Substitutions in a minibinder against Lct51

Target, Lct51 from Actinomycetes: MAFTSTIRGMFQRPRARSESMTSTAEANKAVILRLYEEAVNRAEFEVADEITAPDAVMHNALYSGRTGPEVIKSTWESLHESFSDLRFEIEGIVADGDSVAVRGVTTGRHTGTFRGHAPTGRSVSQRAHVFYGLKGGRITEVWPLVDHMGLQQQITGA

Starting binder, 92 residues: SRRERRREHRERRRERREYSEEELLEEYEEVMEDLEELLEESPNEQVEYFIEKGEEVMKNADSDGAAEAFLQFLKNADAVIEQAERRLERKR

Structure prediction before any mutation:
Amino acid sequence: MAFTSTIRGMFQRPRARSESMTSTAEANKAVILRLYEEAVNRAEFEVADEITAPDAVMHNALYSGRTGPEVIKSTWESLHESFSDLRFEIEGIVADGDSVAVRGVTTGRHTGTFRGHAPTGRSVSQRAHVFYGLKGGRITEVWPLVDHMGLQQQITGA
Amino acid sequence: SRRERRREHRERRRERREYSEEELLEEYEEVMEDLEELLEESPNEQVEYFIEKGEEVMKNADSDGAAEAFLQFLKNADAVIEQAERRLERKR
């Protein structure tokens, strides 16, 4: 290596900023891990009140301008009512600054009414990719991309 | 109570086999009121979904098959209302 001089204090300055962003990113990742492990997988929905801003925006047409932790709670309460053994399995999670991105799969068994469909007893899986925006350790925005059609097809047999 | 009234509404609908057009519209309005009341009591994603479905059904009221769409909406919404009632009961 002919350029050992490139490792001078110039690179150490970016390391200090990198450590600060990593600390923020690590804290934000922990918030999202807590969302899935506690609120979703343990059905401790009140956790959403602790980790979500009261004016948080869900970028999903269904919610029609409703905001805050109640949107998150209602979503997962509904899934737990419709599907037994409900679980979100994180396949990948990355954090950078104020953003956390998750990819994963929701699994369960269709044992309750879901969107008007009577229980079929079928095991289902639904892939999701979700971006989270956070500020002050709280969720402020959510951009979900969820395979709603795939879930519906599994329930209806189409 | 609102809960008891909503249960009585669903039970009456379950027993009915045929509807005139006027009866379908009356039941539709009743179901929409029940869904809206439930949403006021607590956020509920499935209730929100069915309010939107009911609006779609009414928007298409002049299309072929509208009566069947109203009937299917009533049946499906009653299941959602019952489920929402159980959620509210657990929170008390």

The target site combines a polar helical face (E70, S74, E77, S78, E81, S82) with two loops, one carrying L62, Y63 and R66, the other T113 to G116. The binder meets it mainly through helices 3 and 4 and the loop preceding helix 3.

All structures and binding effects here are computed, not measured. Each trial alters the reference, the best design so far, and is compared with it.

Trial 1. E52->Q + V80->D + K91->L makes predicted binding much weaker, and no reliable complex emerges. In the reference, binder K91 forms a salt bridge with target E77, while E52 and V80 only graze the target. Leucine cannot keep that bridge, but any of the three substitutions could be responsible.

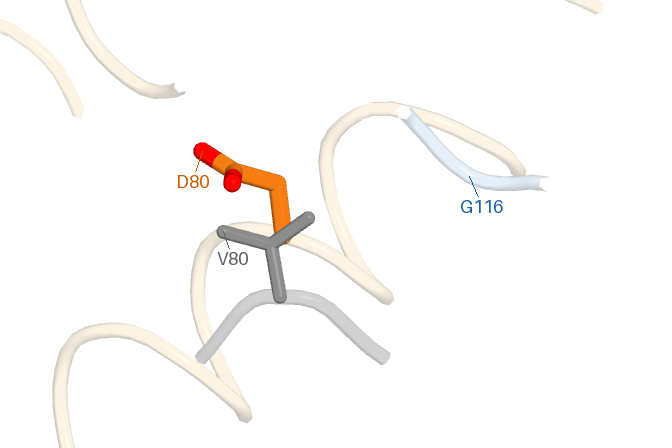
Binder V80->D near target G116, with the old side chain gray, the new one orange and target residues blue. Throughout, dashed lines are the polar contacts of just the one model drawn; some don't hold up in repeat predictions, and the text doesn't count them.

Trial 2. V80->Y leaves predicted binding about the same, so the reference stays. This helix 4 position goes from brushing target G116 to brushing S78. Elsewhere, gains such as a salt bridge from binder E40 to target R66 may offset lost packing by binder Y49 and F50.

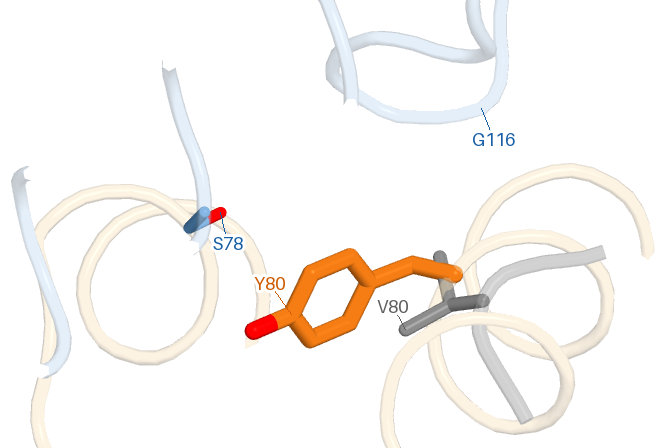
Binder V80->Y with target S78 and G116.

Trial 3. P43->R + F50->L + N76->T is predicted to impair binding severely. Binder P43 had rested on target E70, and F50 on R115 and G116, which binder N76 hardly reached. The variant cannot be placed reliably; losing the rigid loop proline or the aromatic ring may contribute.

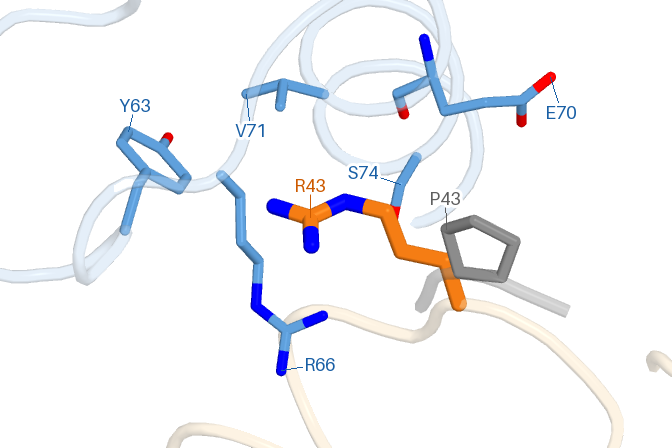
Binder P43->R with target Y63, R66, E70 and S74.

Trial 4. With A79->Y, predicted binding is much weaker. The helix 4 alanine just reaches target T113, and the variant has no dependable bound model. There may be too little room beside this target loop for a ring.

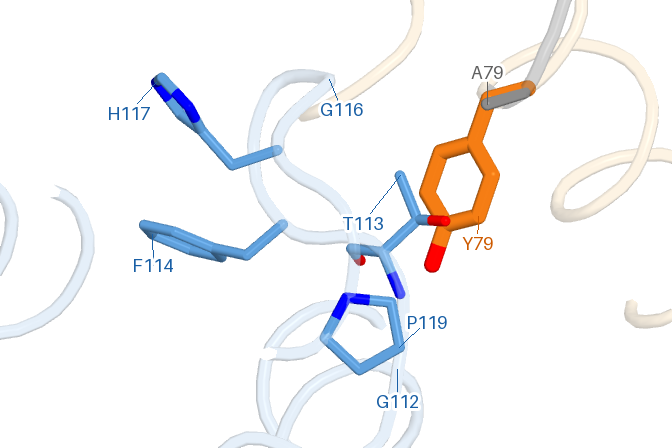
Binder A79->Y, overlaid on the reference pose, with target T113, F114 and G116.

Trial 5. N44->S + E48->S + R90->T sharply weakens predicted binding and leaves the pose uncertain. Binder N44 had made a backbone hydrogen bond to target S74, while E48 and R90 formed salt bridges with target R66 and E81. Short, neutral side chains cannot replace those bridges, which may explain the loss.

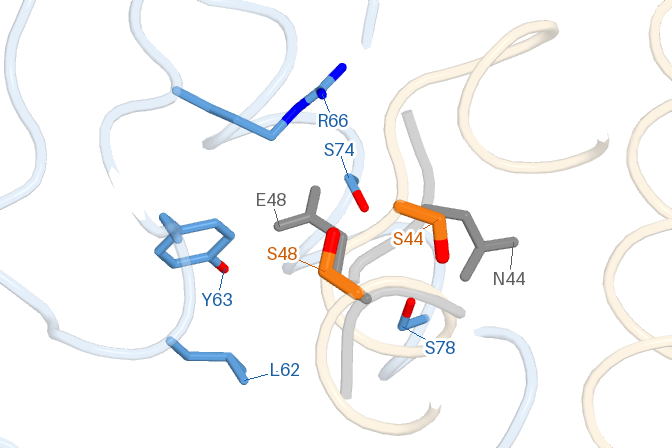
Binder N44->S + E48->S, overlaid on the reference pose, with target R66 and S74.

Trial 6. For E45->K + Q83->N + R90->K, predicted binding is far weaker, with no convincing complex. Binder E45 had paired with target R115, Q83 had hydrogen-bonded to the T113 backbone, and R90 had paired with E81. Charge reversal near R115 and shorter reach at the other two positions are all possible causes.

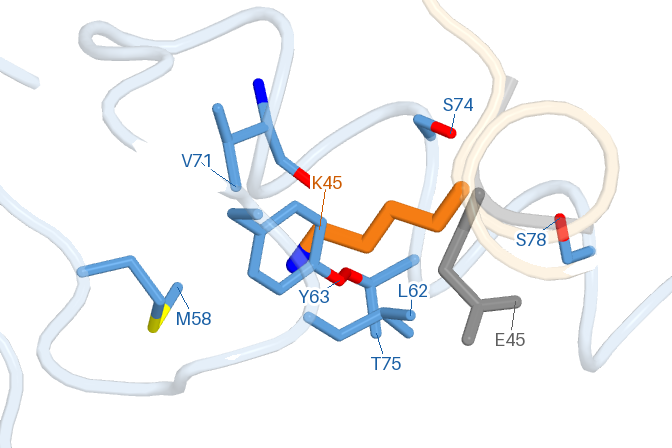
Binder E45->K, overlaid on the reference pose, with target L62, Y63 and S74.

Trial 7. Y49->F is predicted to impair binding greatly. The helix 3 tyrosine lies against target L62 and R115, and removing just its hydroxyl leaves no trustworthy pose. The contacts do not explain this, since they show no hydrogen bond from that group to the target.

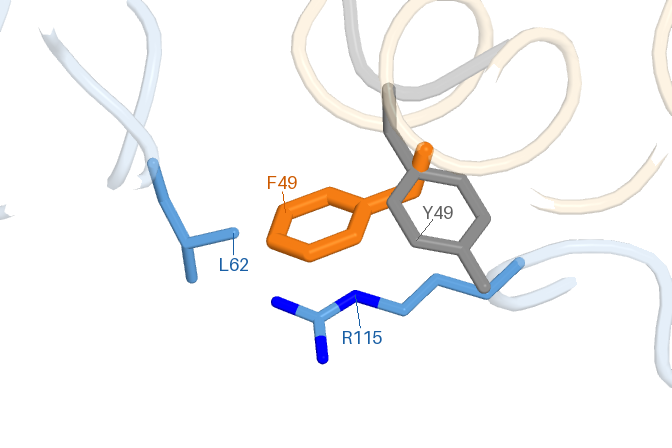
Binder Y49->F with target L62 and R115.

Trial 8. L39->Y + N44->T + N76->T gives much weaker predicted binding. The original residues touched target R66, S74 and, faintly, G116, respectively. Extra bulk on helix 2 or a branched residue in the binder loop might disturb the fit, but without a reliable model the cause stays open.

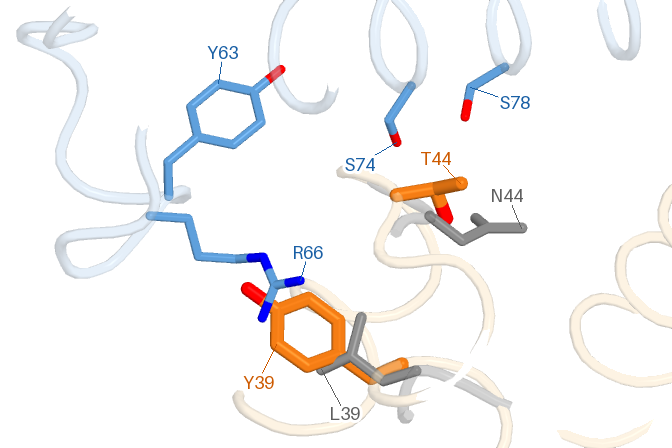
Binder L39->Y + N44->T, overlaid on the reference pose, with target R66 and S74.

Trial 9. After Q83->W, predicted binding is far weaker and the binder's placement is unresolved. The helix 4 glutamine had nestled against target T113 and hydrogen-bonded to its backbone. A bulky indole probably cannot reproduce that geometry.

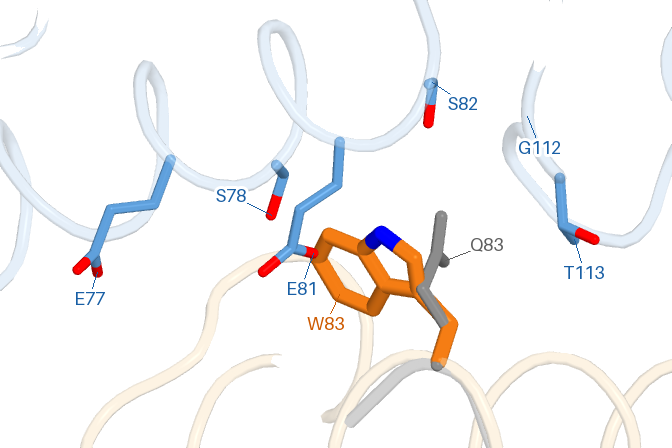
Binder Q83->W, overlaid on the reference pose, with target E81, S82 and T113.

Trial 10. N76->Q is predicted to improve binding, and the variant becomes the reference. Asparagine on helix 4 scarcely reached target G116, whereas glutamine settles against it. The extra methylene seems to close the gap to a backbone that glycine leaves exposed. Some other contacts also shift in this new reference.

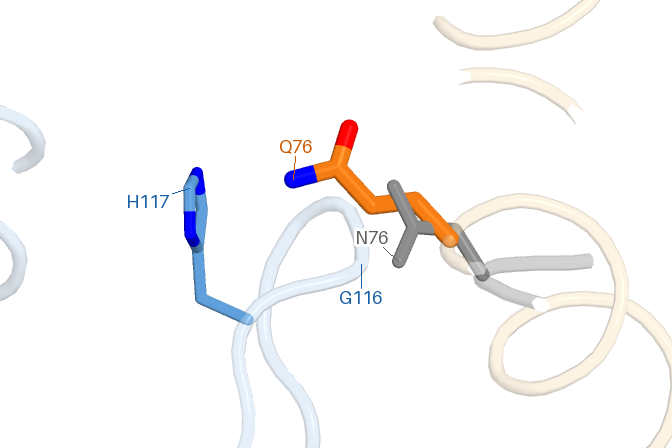
Binder N76->Q with target G116 and H117.

Trial 11. With E48->T + E52->L + R87->K, predicted binding is much weaker and no clear pose results. Binder E48 had leaned on target Y63, and E52 was peripheral. Binder R87 had hydrogen-bonded to target S74 and S78 while pairing with E81. Lysine keeps the charge but may not span that network, though its effect is not isolated.

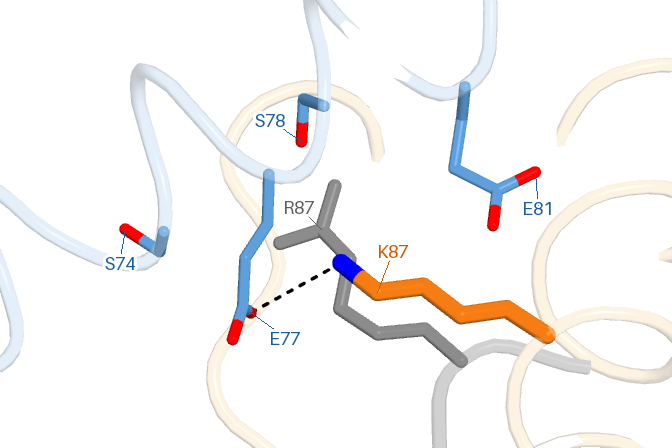
Binder R87->K with target S74, E77, S78 and E81.

Trial 12. Q46->D weakens predicted binding. The helix 3 glutamine had contacted target F114 and hydrogen-bonded to the R115 backbone. Aspartate gains a salt bridge with R115 but sits near the like charge of target E81. Repulsion and loss of the amide plausibly outweigh the gain.

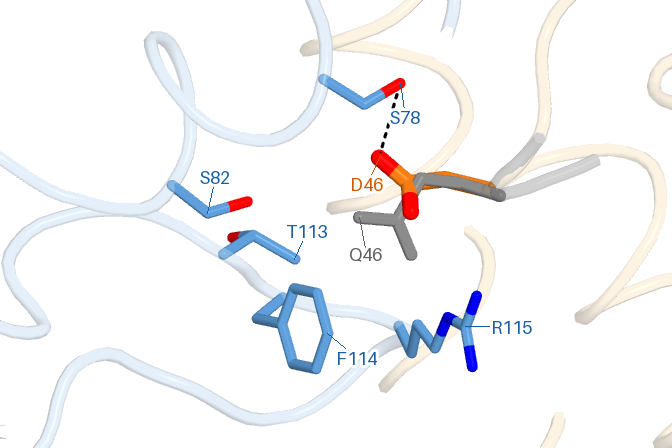
Binder Q46->D with target S82, F114 and R115.

Trial 13. L39->D is predicted to impair binding heavily. The helix 2 leucine only skimmed target R66, whereas aspartate makes a salt bridge and a backbone hydrogen bond with it. Binder R87 loses its bond to target S74 but gains a bridge to E77. These contacts do not account for so large a drop.

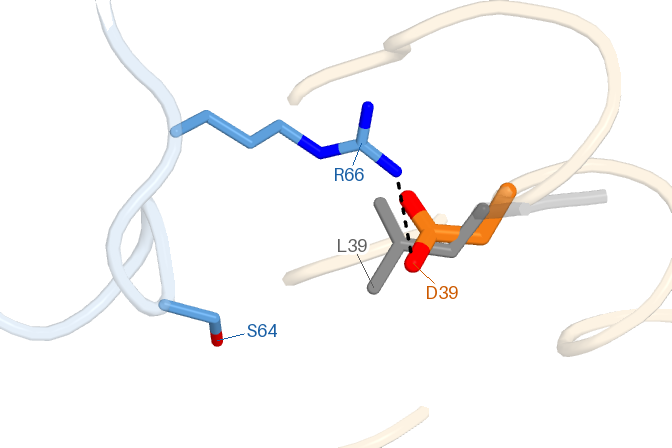
Binder L39->D with target S64 and R66.

Trial 14. P43->D + Q46->F + K91->R makes predicted binding far weaker. The binder docks differently, with F46 against target V94, A101 and F131. Positions 43 and 91, formerly on target E70, S74 and E77, lose steady contact. The new hydrophobic packing apparently cannot make up for the original polar contacts.

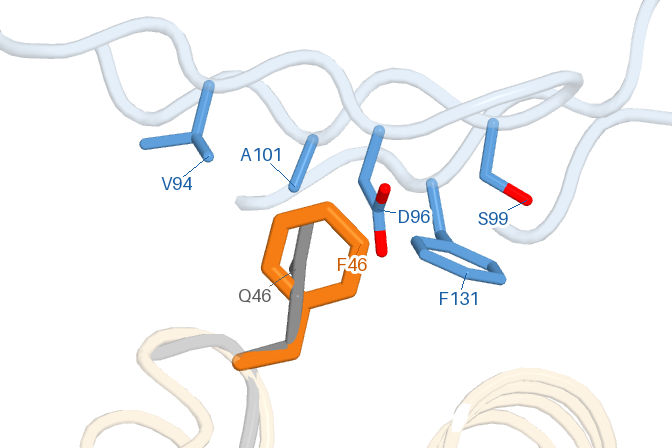
Binder Q46->F, with both binders superimposed, beside target V94, A101 and F131.

Trial 15. For P43->H + E48->Y + R90->E, predicted binding is weaker. Binder H43 adds contacts with target Y63 and R66, and position 48 moves from Y63 to L62. However, E90 cannot pair with target E81, and binder E45 and R87 lose bonds to R115 and S74. Charge reversal beside the acidic helix is a plausible but unproven cause.

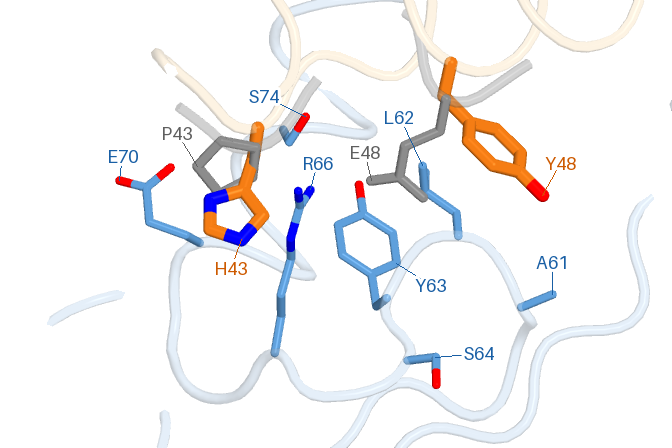
Binder P43->H + E48->Y with target L62, Y63, R66 and E70.

Trial 16. Q83->N alone is predicted to impair binding severely, leaving no credible complex. The amide survives but is probably too short to reach the target T113 backbone. Together with the tryptophan result, this suggests a need for glutamine's particular length and shape, and it may help explain trial 6.

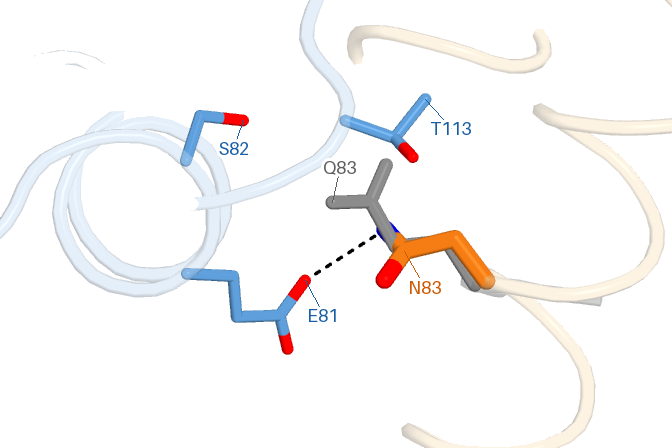
Binder Q83->N with target E81, S82 and T113.

Trial 17. With Q46->N, predicted binding is stronger, and the substitution is carried forward. Asparagine gives up packing against target F114, keeps the bond to the R115 backbone, and adds hydrogen bonds to S82 and the S78 backbone. Binder E45 trades its R115 salt bridge for bonds to target T75 and S78. Since similarly sized aspartate fared worse, a short, neutral amide appears to suit this spot.

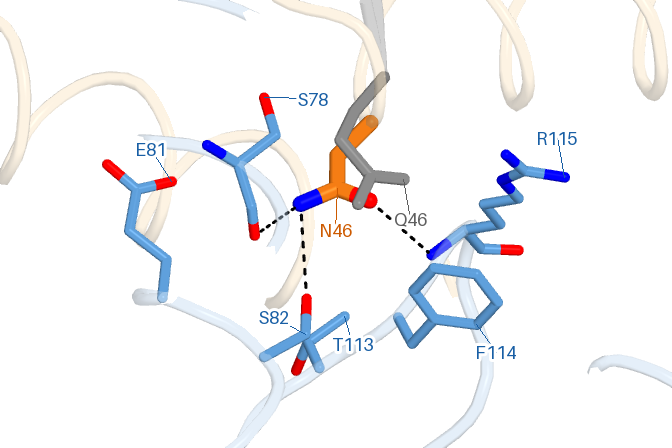
Binder Q46->N with target S78, S82 and R115.

Trial 18. E29->K + E48->Q + K91->R is predicted to improve binding, and all three enter the reference. Binder position 29 has no lasting target contact, and position 48 stays against target L62. R91 keeps the salt bridge to target E77 and adds one to E70, while binder N44 and E45 each lose a hydrogen bond. The added bridge may help, but no trial isolates it.

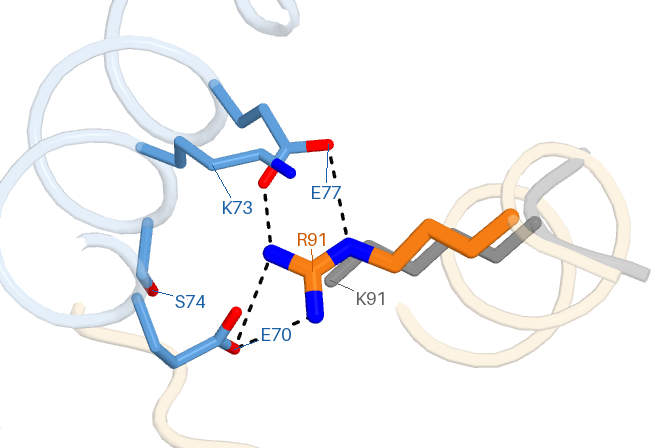
Binder K91->R with target E70, K73, S74 and E77.

The best design carries E29->K + Q46->N + E48->Q + N76->Q + K91->R, and its predicted binding is far stronger than the starting binder's, with a confidently modelled interface.

Final binder: SRRERRREHRERRRERREYSEEELLEEYKEVMEDLEELLEESPNENVQYFIEKGEEVMKNADSDGAAEAFLQFLKQADAVIEQAERRLERRR

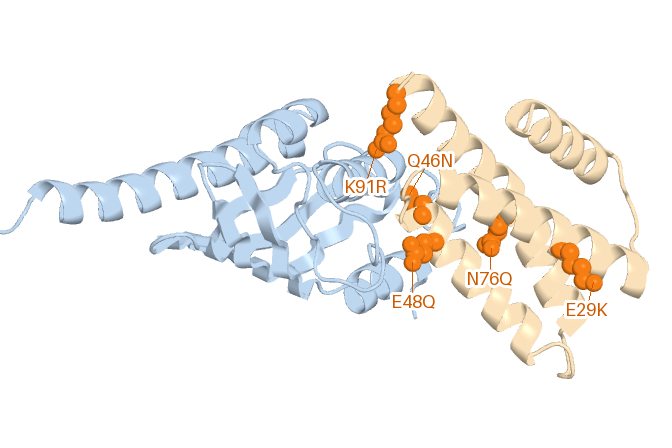
The final complex, with the target pale blue, the binder pale orange and side chains that differ from the start as orange spheres.

Against this target, the predictions favor amides of the right length along the T113 to G116 loop: asparagine at binder position 46 and glutamine at 76 and 83, each hydrogen-bonding to target backbone. They also favor arginines at binder positions 87, 90 and 91, facing the acidic row of target E70, E77 and E81. Binder P43, E45, Y49 and F50 supply packing around target L62, Y63, R115 and G116, with tyrosine clearly preferred to phenylalanine at 49.

The predictions disfavor a large ring at binder position 79, a shorter or bulkier residue at 83, and aspartate at 39 or 46. An added salt bridge does not by itself ensure stronger predicted binding, and a single methylene or hydroxyl can change the outcome.